Side-chain replacements in a minibinder against an importin N-terminal domain-containing protein

A tryptophan in a loop near the end of the chain is the most distinctive residue of this site, which also offers a histidine, aliphatic side chains and several positive charges. The target is an importin N-terminal domain-containing protein from Gammaproteobacteria, possibly just one domain of it, and the binder is a helical protein of 80 residues. All structures and outcomes here are computed predictions, with no affinity measurements behind them.

Target sequence: MSTLSTKKLLNSKWTKLNPENKEKHFLVVRIDRDEEEQIVDCVIEAVLSRRQSHIKWRDLADSTQWQSGWSR

Starting binder: MSRKERLMAAIDEILELLEQIFEYVPGNEEAIALQKKLIRQKKKGEGDEKYLQVLVEYLREEHRMYKAEYERRKANGENQ

Predicted structure:
Amino acid sequence: MSTLSTKKLLNSKWTKLNPENKEKHFLVVRIDRDEEEQIVDCVIEAVLSRRQSHIKWRDLADSTQWQSGWSR
Amino acid sequence: MSRKERLMAAIDEILELLEQIFEYVPGNEEAIALQKKLIRQKKKGEGDEKYLQVLVEYLREEHRMYKAEYERRKANGENQ
């Protein structure tokens, strides 16, 4: 989707549509890139618990699991 | 503003937002725990300014949402 841009991925806001441990709202807090500018790591942080997780950044493009922004 | 002043101002805004949200929705355990943690952080002069700014943004969104839902229910004659 045009809304999932790697240039704007850092600090992007996300809602997990099937939350686990009551963790629904997330922020991308770190992106690591290799020398070819390919994303090799993406860390999201649950806003309220501050629990951090490593994900594959393309997982955020799965609209059955993630919605852009912080929503209900 | 100094870093400490920005930190305390962010905590104050979060605490105010939580109180406003509690007028629309009863506080859950997570929100009450957050409130208590921030009161302690303010007394100690401690905090992570970057994270607190994230919380301010998050709670502004939550406040807007709960206020809108409260006003919708009131307009439709639904009592809480």

At the start, the binder's loop residue Asp48 forms a salt bridge with target Arg50, while Tyr51, Val54, Glu57, Tyr58 and Met65 meet the target from helix 3. Each round alters the template, meaning the best design so far, and is judged against it. Every replacement is in the binder.

What does Asp48Tyr do in the binder's loop? It is predicted to be deleterious, and the template stays. Aspartate pairs with target Arg50, whereas the tyrosine variant cannot be placed reliably on the target. The lost charge, the added bulk or both could be responsible.

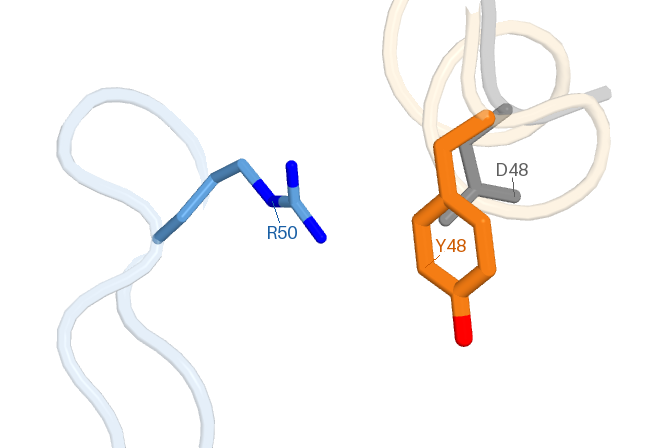
Asp48Tyr beside target Arg50, with the old side chain gray, the new one orange and target residues blue. Only one of the repeated predictions is pictured each time, with dashes for its possible hydrogen bonds; a bond that most other predictions lack is treated as absent in the text.

How does Tyr58Gln, in helix 3, compare? It is far inferior by the score and is dropped. The tyrosine hydrogen-bonds to target His25 and rests against His25, Val47, Leu48 and Trp70. No dependable arrangement emerges with glutamine, which can form hydrogen bonds but presumably cannot cover this patch as a ring does.

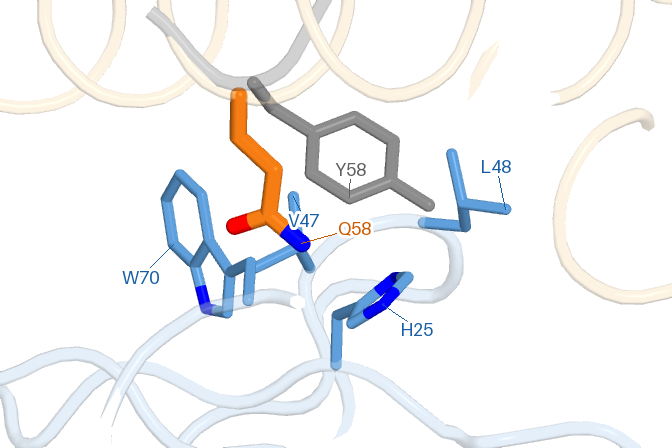
Tyr58Gln with target His25, Val47, Leu48 and Trp70.

What follows from Glu30Arg and Leu34Arg together in helix 2? The pair is predicted to be deleterious and is not kept. Glu30 only grazes target Lys22, as Leu34 does target Leu48, and the variant's position is uncertain. New positive charges may sit poorly beside a lysine and a leucine, though neither replacement is tested alone.

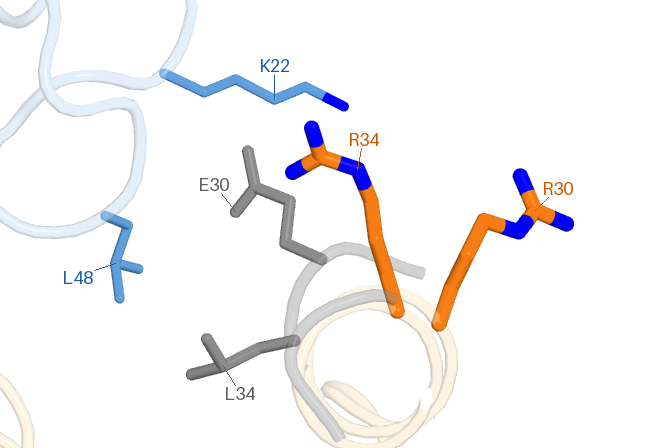
Glu30Arg and Leu34Arg, overlaid on the template's pose, near target Lys22 and Leu48.

How do Tyr51Glu and Val54Trp fare in helix 3? By the score, the variant is far inferior, so the template stands. Tyr51 hydrogen-bonds to the backbone of target Val47 and lies against Arg50, while binder Val54 meets target Leu27. The variant has no trustworthy placement. Glutamate may fail to stand in for the ring, or tryptophan may crowd the space that valine fills.

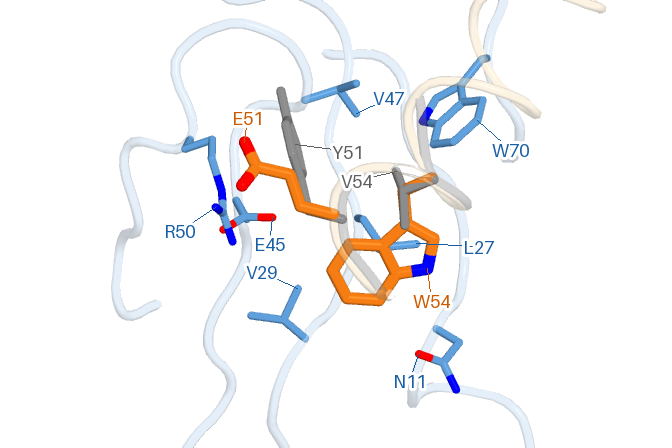
Tyr51Glu and Val54Trp, overlaid on the template's pose, with target residues including Leu27, Val47, Arg50 and Trp70.

What about Glu57Trp alone, on the same helix? The prediction is strongly deleterious, and the replacement is discarded. Glu57 makes a salt bridge with target Lys13, which tryptophan cannot do. Its size may add to the cost, but the modelled complex is too uncertain to tell.

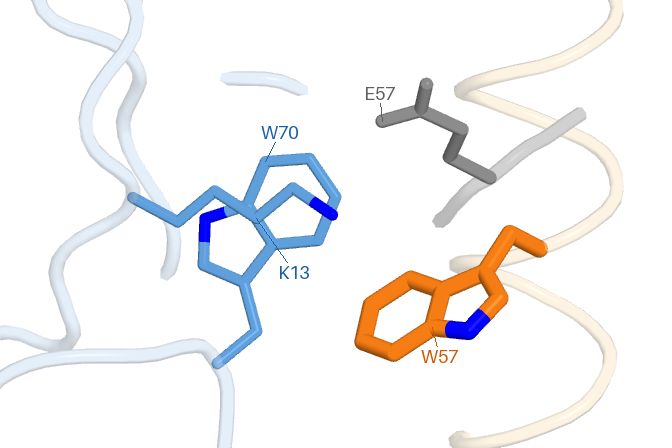
Glu57Trp with target Lys13 and Trp70.

Does Ala68Lys, farther along helix 3, change anything? It is predicted to be neutral, and the template keeps alanine. Neither side chain has a lasting contact with the target, which probably explains the tolerance.

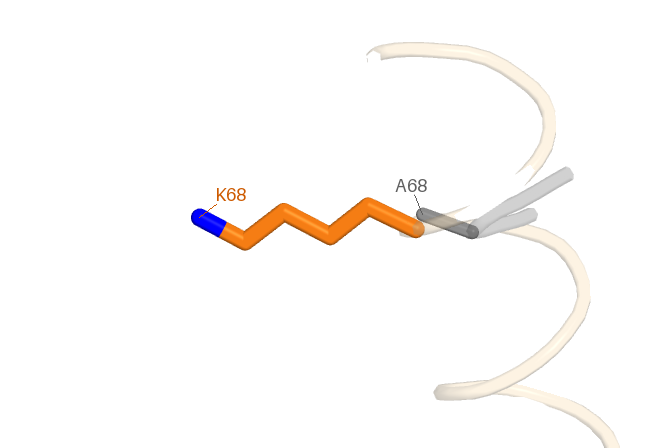
Ala68Lys, with no target residue close enough to draw.

What happens with Leu34Met in helix 2 and Asp48Asn in the loop? The variant is about level by the score and is not adopted. Methionine brushes target Leu48 just as leucine does. Asparagine gives up the salt bridge with target Arg50 and keeps only a faint contact. That bridge therefore seems dispensable here, suggesting that the earlier tyrosine at position 48 suffers from more than lost charge.

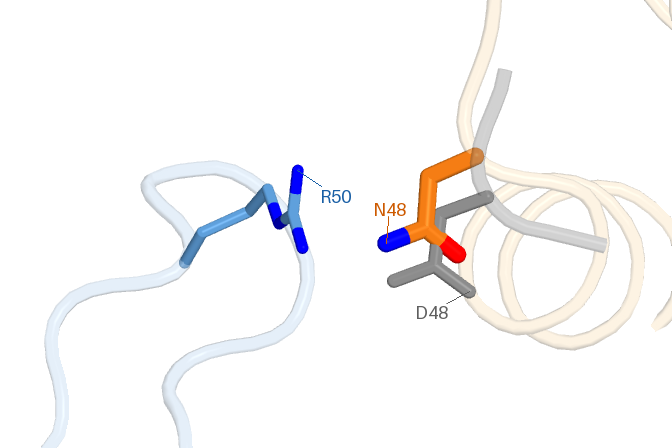
Asp48Asn beside target Arg50.

How do Glu30Gln in helix 2 and Glu61Phe in helix 3 compare? They are far superior by the score, and both enter the template. Glu61 has no steady partner, but Phe61 packs against target His25, Trp70 and Ser71. Position 30 merely loses its light touch on target Lys22. Extra aromatic packing beside binder Tyr58 is a plausible explanation, although this round does not separate the two replacements.

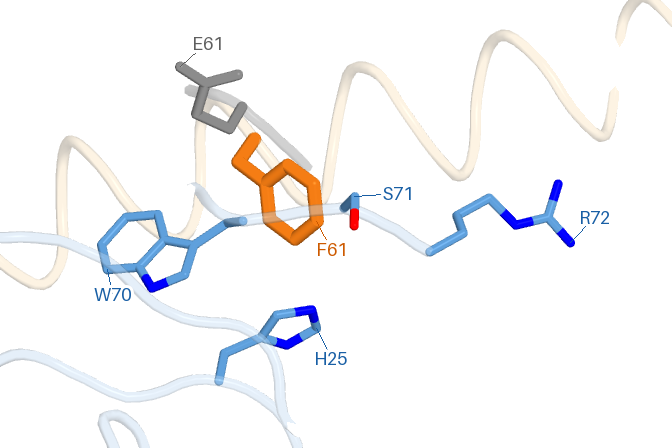
Glu61Phe with target His25, Trp70, Ser71 and Arg72.

What results when Asp48Asn is combined with Tyr58Glu? The combination is predicted to be strongly deleterious and is set aside. The template's bridge to target Arg50 and its ring contacts around target His25 give way to a complex with no reliable geometry. Since Asp48Asn is tolerated in an earlier pair, suspicion falls on Tyr58Glu, which would put a charge against a largely nonpolar patch.

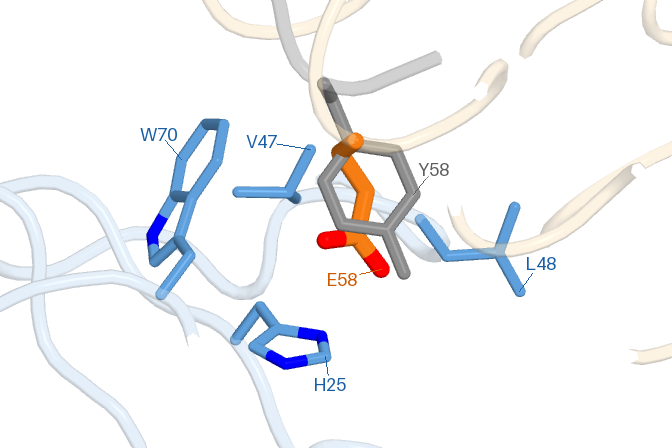
Tyr58Glu with target His25, Val47, Leu48 and Trp70.

Where do Gln41Leu in helix 2 and Met65Glu in helix 3 leave the design? The predicted effect is neutral, and neither is carried forward. Position 41 makes no persistent target contact in either form. Glu65 lies against target Arg72 as methionine does, without a salt bridge despite the opposite charges.

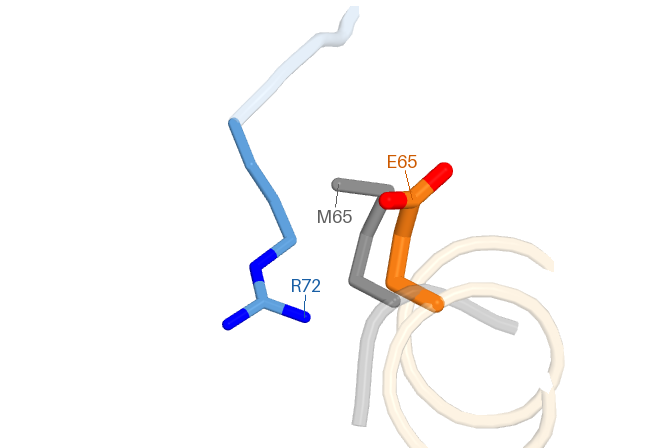
Met65Glu beside target Arg72.

What does Tyr66Asp do in helix 3? It is predicted to be beneficial and joins the template. Tyrosine has no stable contact with the target, whereas aspartate forms a salt bridge with target Arg72. This pairing likely explains the gain, and the contrast with Glu65 suggests that an acid's exact placement matters.

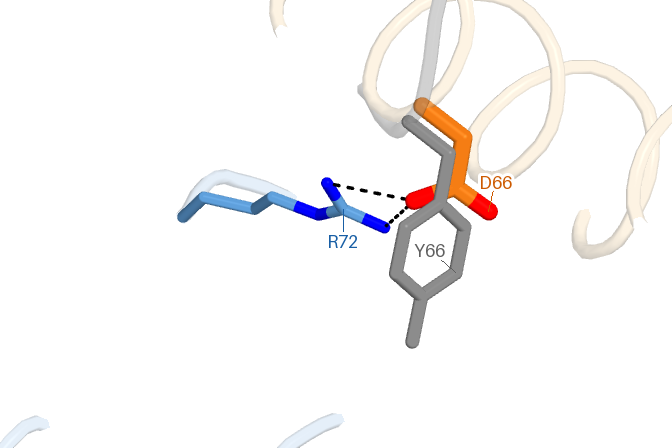
Tyr66Asp beside target Arg72.

How do Ala31Leu and Leu34Val fare in helix 2? The variant is superior by the score and becomes the template. Neither old side chain steadily engages the target in the preceding design. Now Leu31 packs against target Leu48, Val34 grazes it, and binder Gln30 gains a hydrogen bond to the backbone of target Lys22. Enlarging one side chain while trimming another may let the helix settle more snugly.

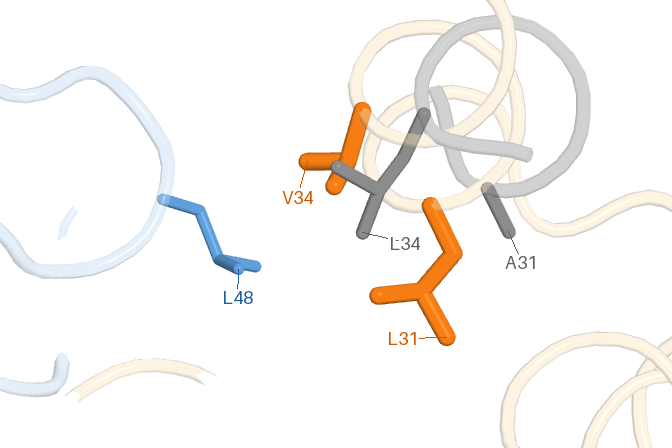
Ala31Leu and Leu34Val beside target Leu48.

What is the effect of Tyr51Asp with Glu62Met, both in helix 3? It is predicted to be strongly deleterious, leaving the template unchanged. Asp51 forms a salt bridge with target Arg50, but gives up tyrosine's packing there and its hydrogen bond to the target's Val47 backbone. Met62 loses glutamate's bridge to target Arg72. Binder Asp48 and Asp66 also lose their bridges, and binder Lys37 comes near the like-charged Arg50. One new ion pair apparently cannot repay these losses.

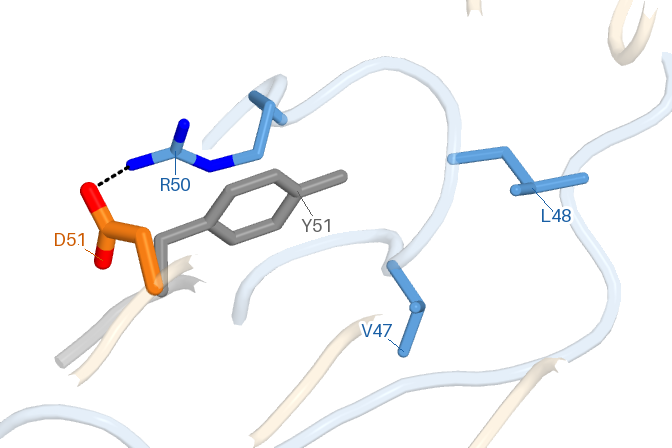
Tyr51Asp with target Val47, Leu48 and Arg50.

How does Tyr58Met compare? This variant is far inferior by the score, and tyrosine stays. Methionine still meets target His25, Val47 and Trp70, but lacks the His25 hydrogen bond and the Leu48 contact, and binder Phe61 slips away from His25. New packing of binder Val34 on target Leu48, and of binder Tyr51 and Val54 on target Val47, does not compensate. Nonpolar character alone seems insufficient at position 58.

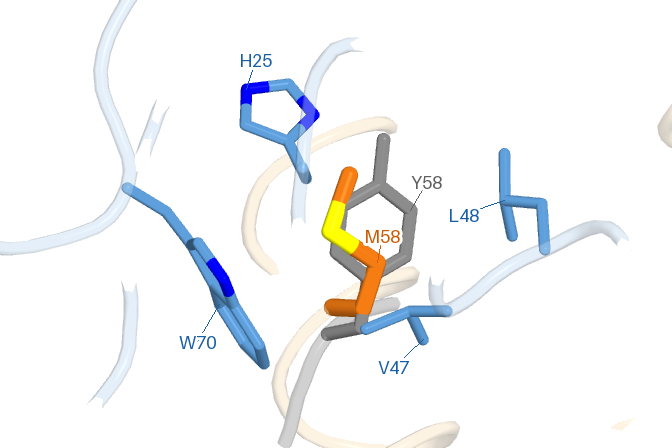
Tyr58Met with target His25, Val47, Leu48 and Trp70.

What comes of Leu55Val and Glu57Gln in helix 3? Together they are predicted to be deleterious and are left out. Valine loses leucine's slight contact with target Leu48, and glutamine turns the salt bridge with target Lys13 into a hydrogen bond. Either could matter, though a preference for negative charge at position 57 would also fit Glu57Trp.

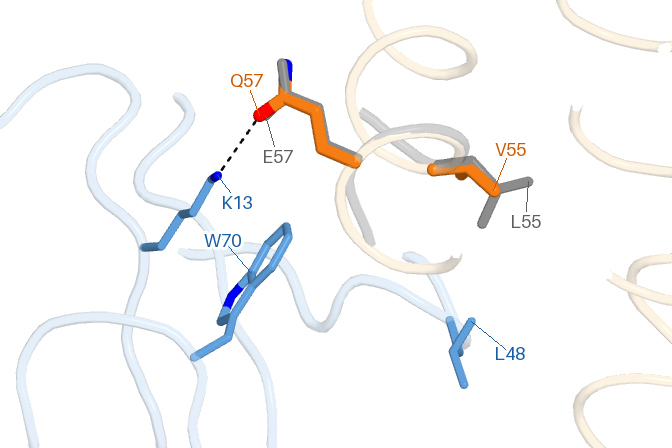
Glu57Gln and Leu55Val with target Lys13, Leu48 and Trp70.

What if Leu55Val is paired with Glu29Arg in helix 2? The result is inferior by the score, and the template holds. The faint contacts of Glu29 with target Lys22 and of Leu55 with target Leu48 disappear, while binder Val54 gains packing against target Val47. Such small shifts do not clearly explain the outcome. Leu55Val is suspect because it recurs, but it is never isolated.

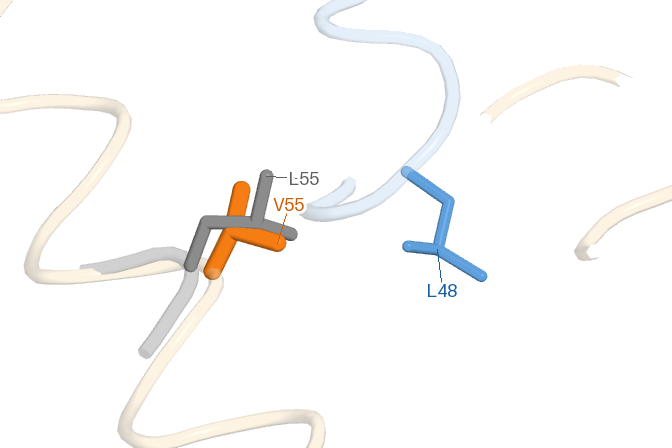
Leu55Val beside target Leu48.

What does Gln30Trp do in helix 2? It is predicted to be deleterious, so glutamine remains. Gln30 hydrogen-bonds to the backbone of target Lys22 and rests on Leu48. Tryptophan bonds instead to the backbone of target Asn21 and spreads over Lys22, Leu48 and Ser49. The contacts do not account for the decline, and broader contact evidently need not mean a better design.

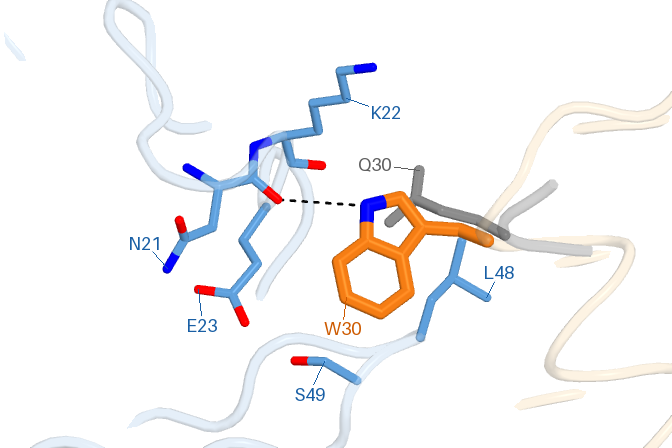
Gln30Trp with target Asn21, Lys22, Glu23, Leu48 and Ser49.

The best design overall carries Glu30Gln, Ala31Leu, Leu34Val, Glu61Phe and Tyr66Asp. It is far superior to the start by the score, and its interface is predicted with confidence.

Final binder: MSRKERLMAAIDEILELLEQIFEYVPGNEQLIAVQKKLIRQKKKGEGDEKYLQVLVEYLRFEHRMDKAEYERRKANGENQ

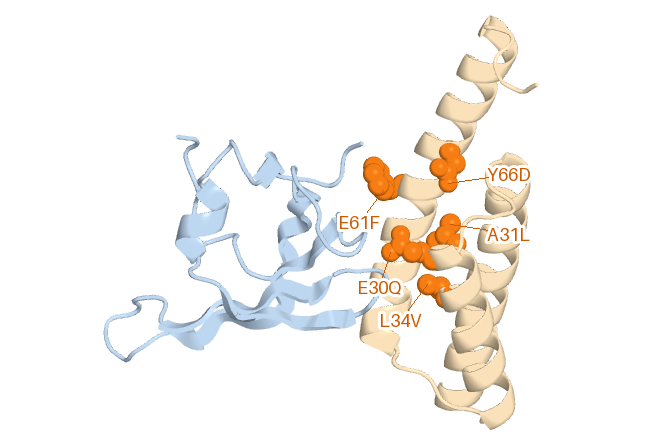
The whole final complex, with the target pale blue, the binder pale orange and side chains that differ from the start as orange spheres.

The predictions favor a binder with an aromatic center on helix 3. Tyr58 hydrogen-bonds to target His25 and covers Val47, Leu48 and Trp70, and Phe61 extends that packing to target Ser71. Nearby, the favored design keeps Tyr51 against the target's Val47 backbone and Arg50, a compact Val54 on target Leu27, and leucine at position 55. From helix 2, Gln30 reaches the target's Lys22 backbone while Leu31 and Val34 give target Leu48 nonpolar neighbors. Apart from Tyr58, most of these preferences rest on paired replacements.

Around this center, the predictions favor acids placed to meet the target's positive charges: Glu57 for Lys13, and Glu62 and Asp66 for Arg72. Binder Asp48 pairs with target Arg50, though asparagine appears acceptable there, and binder positions 41, 65 and 68 tolerate the changes tried. The predictions argue against replacing Tyr58, against tyrosine at 48 and against tryptophan at 30 or 57. With less certainty, they also disfavor acids at 51, tryptophan at 54, valine at 55 and arginines on helix 2 near target Lys22 and Leu48.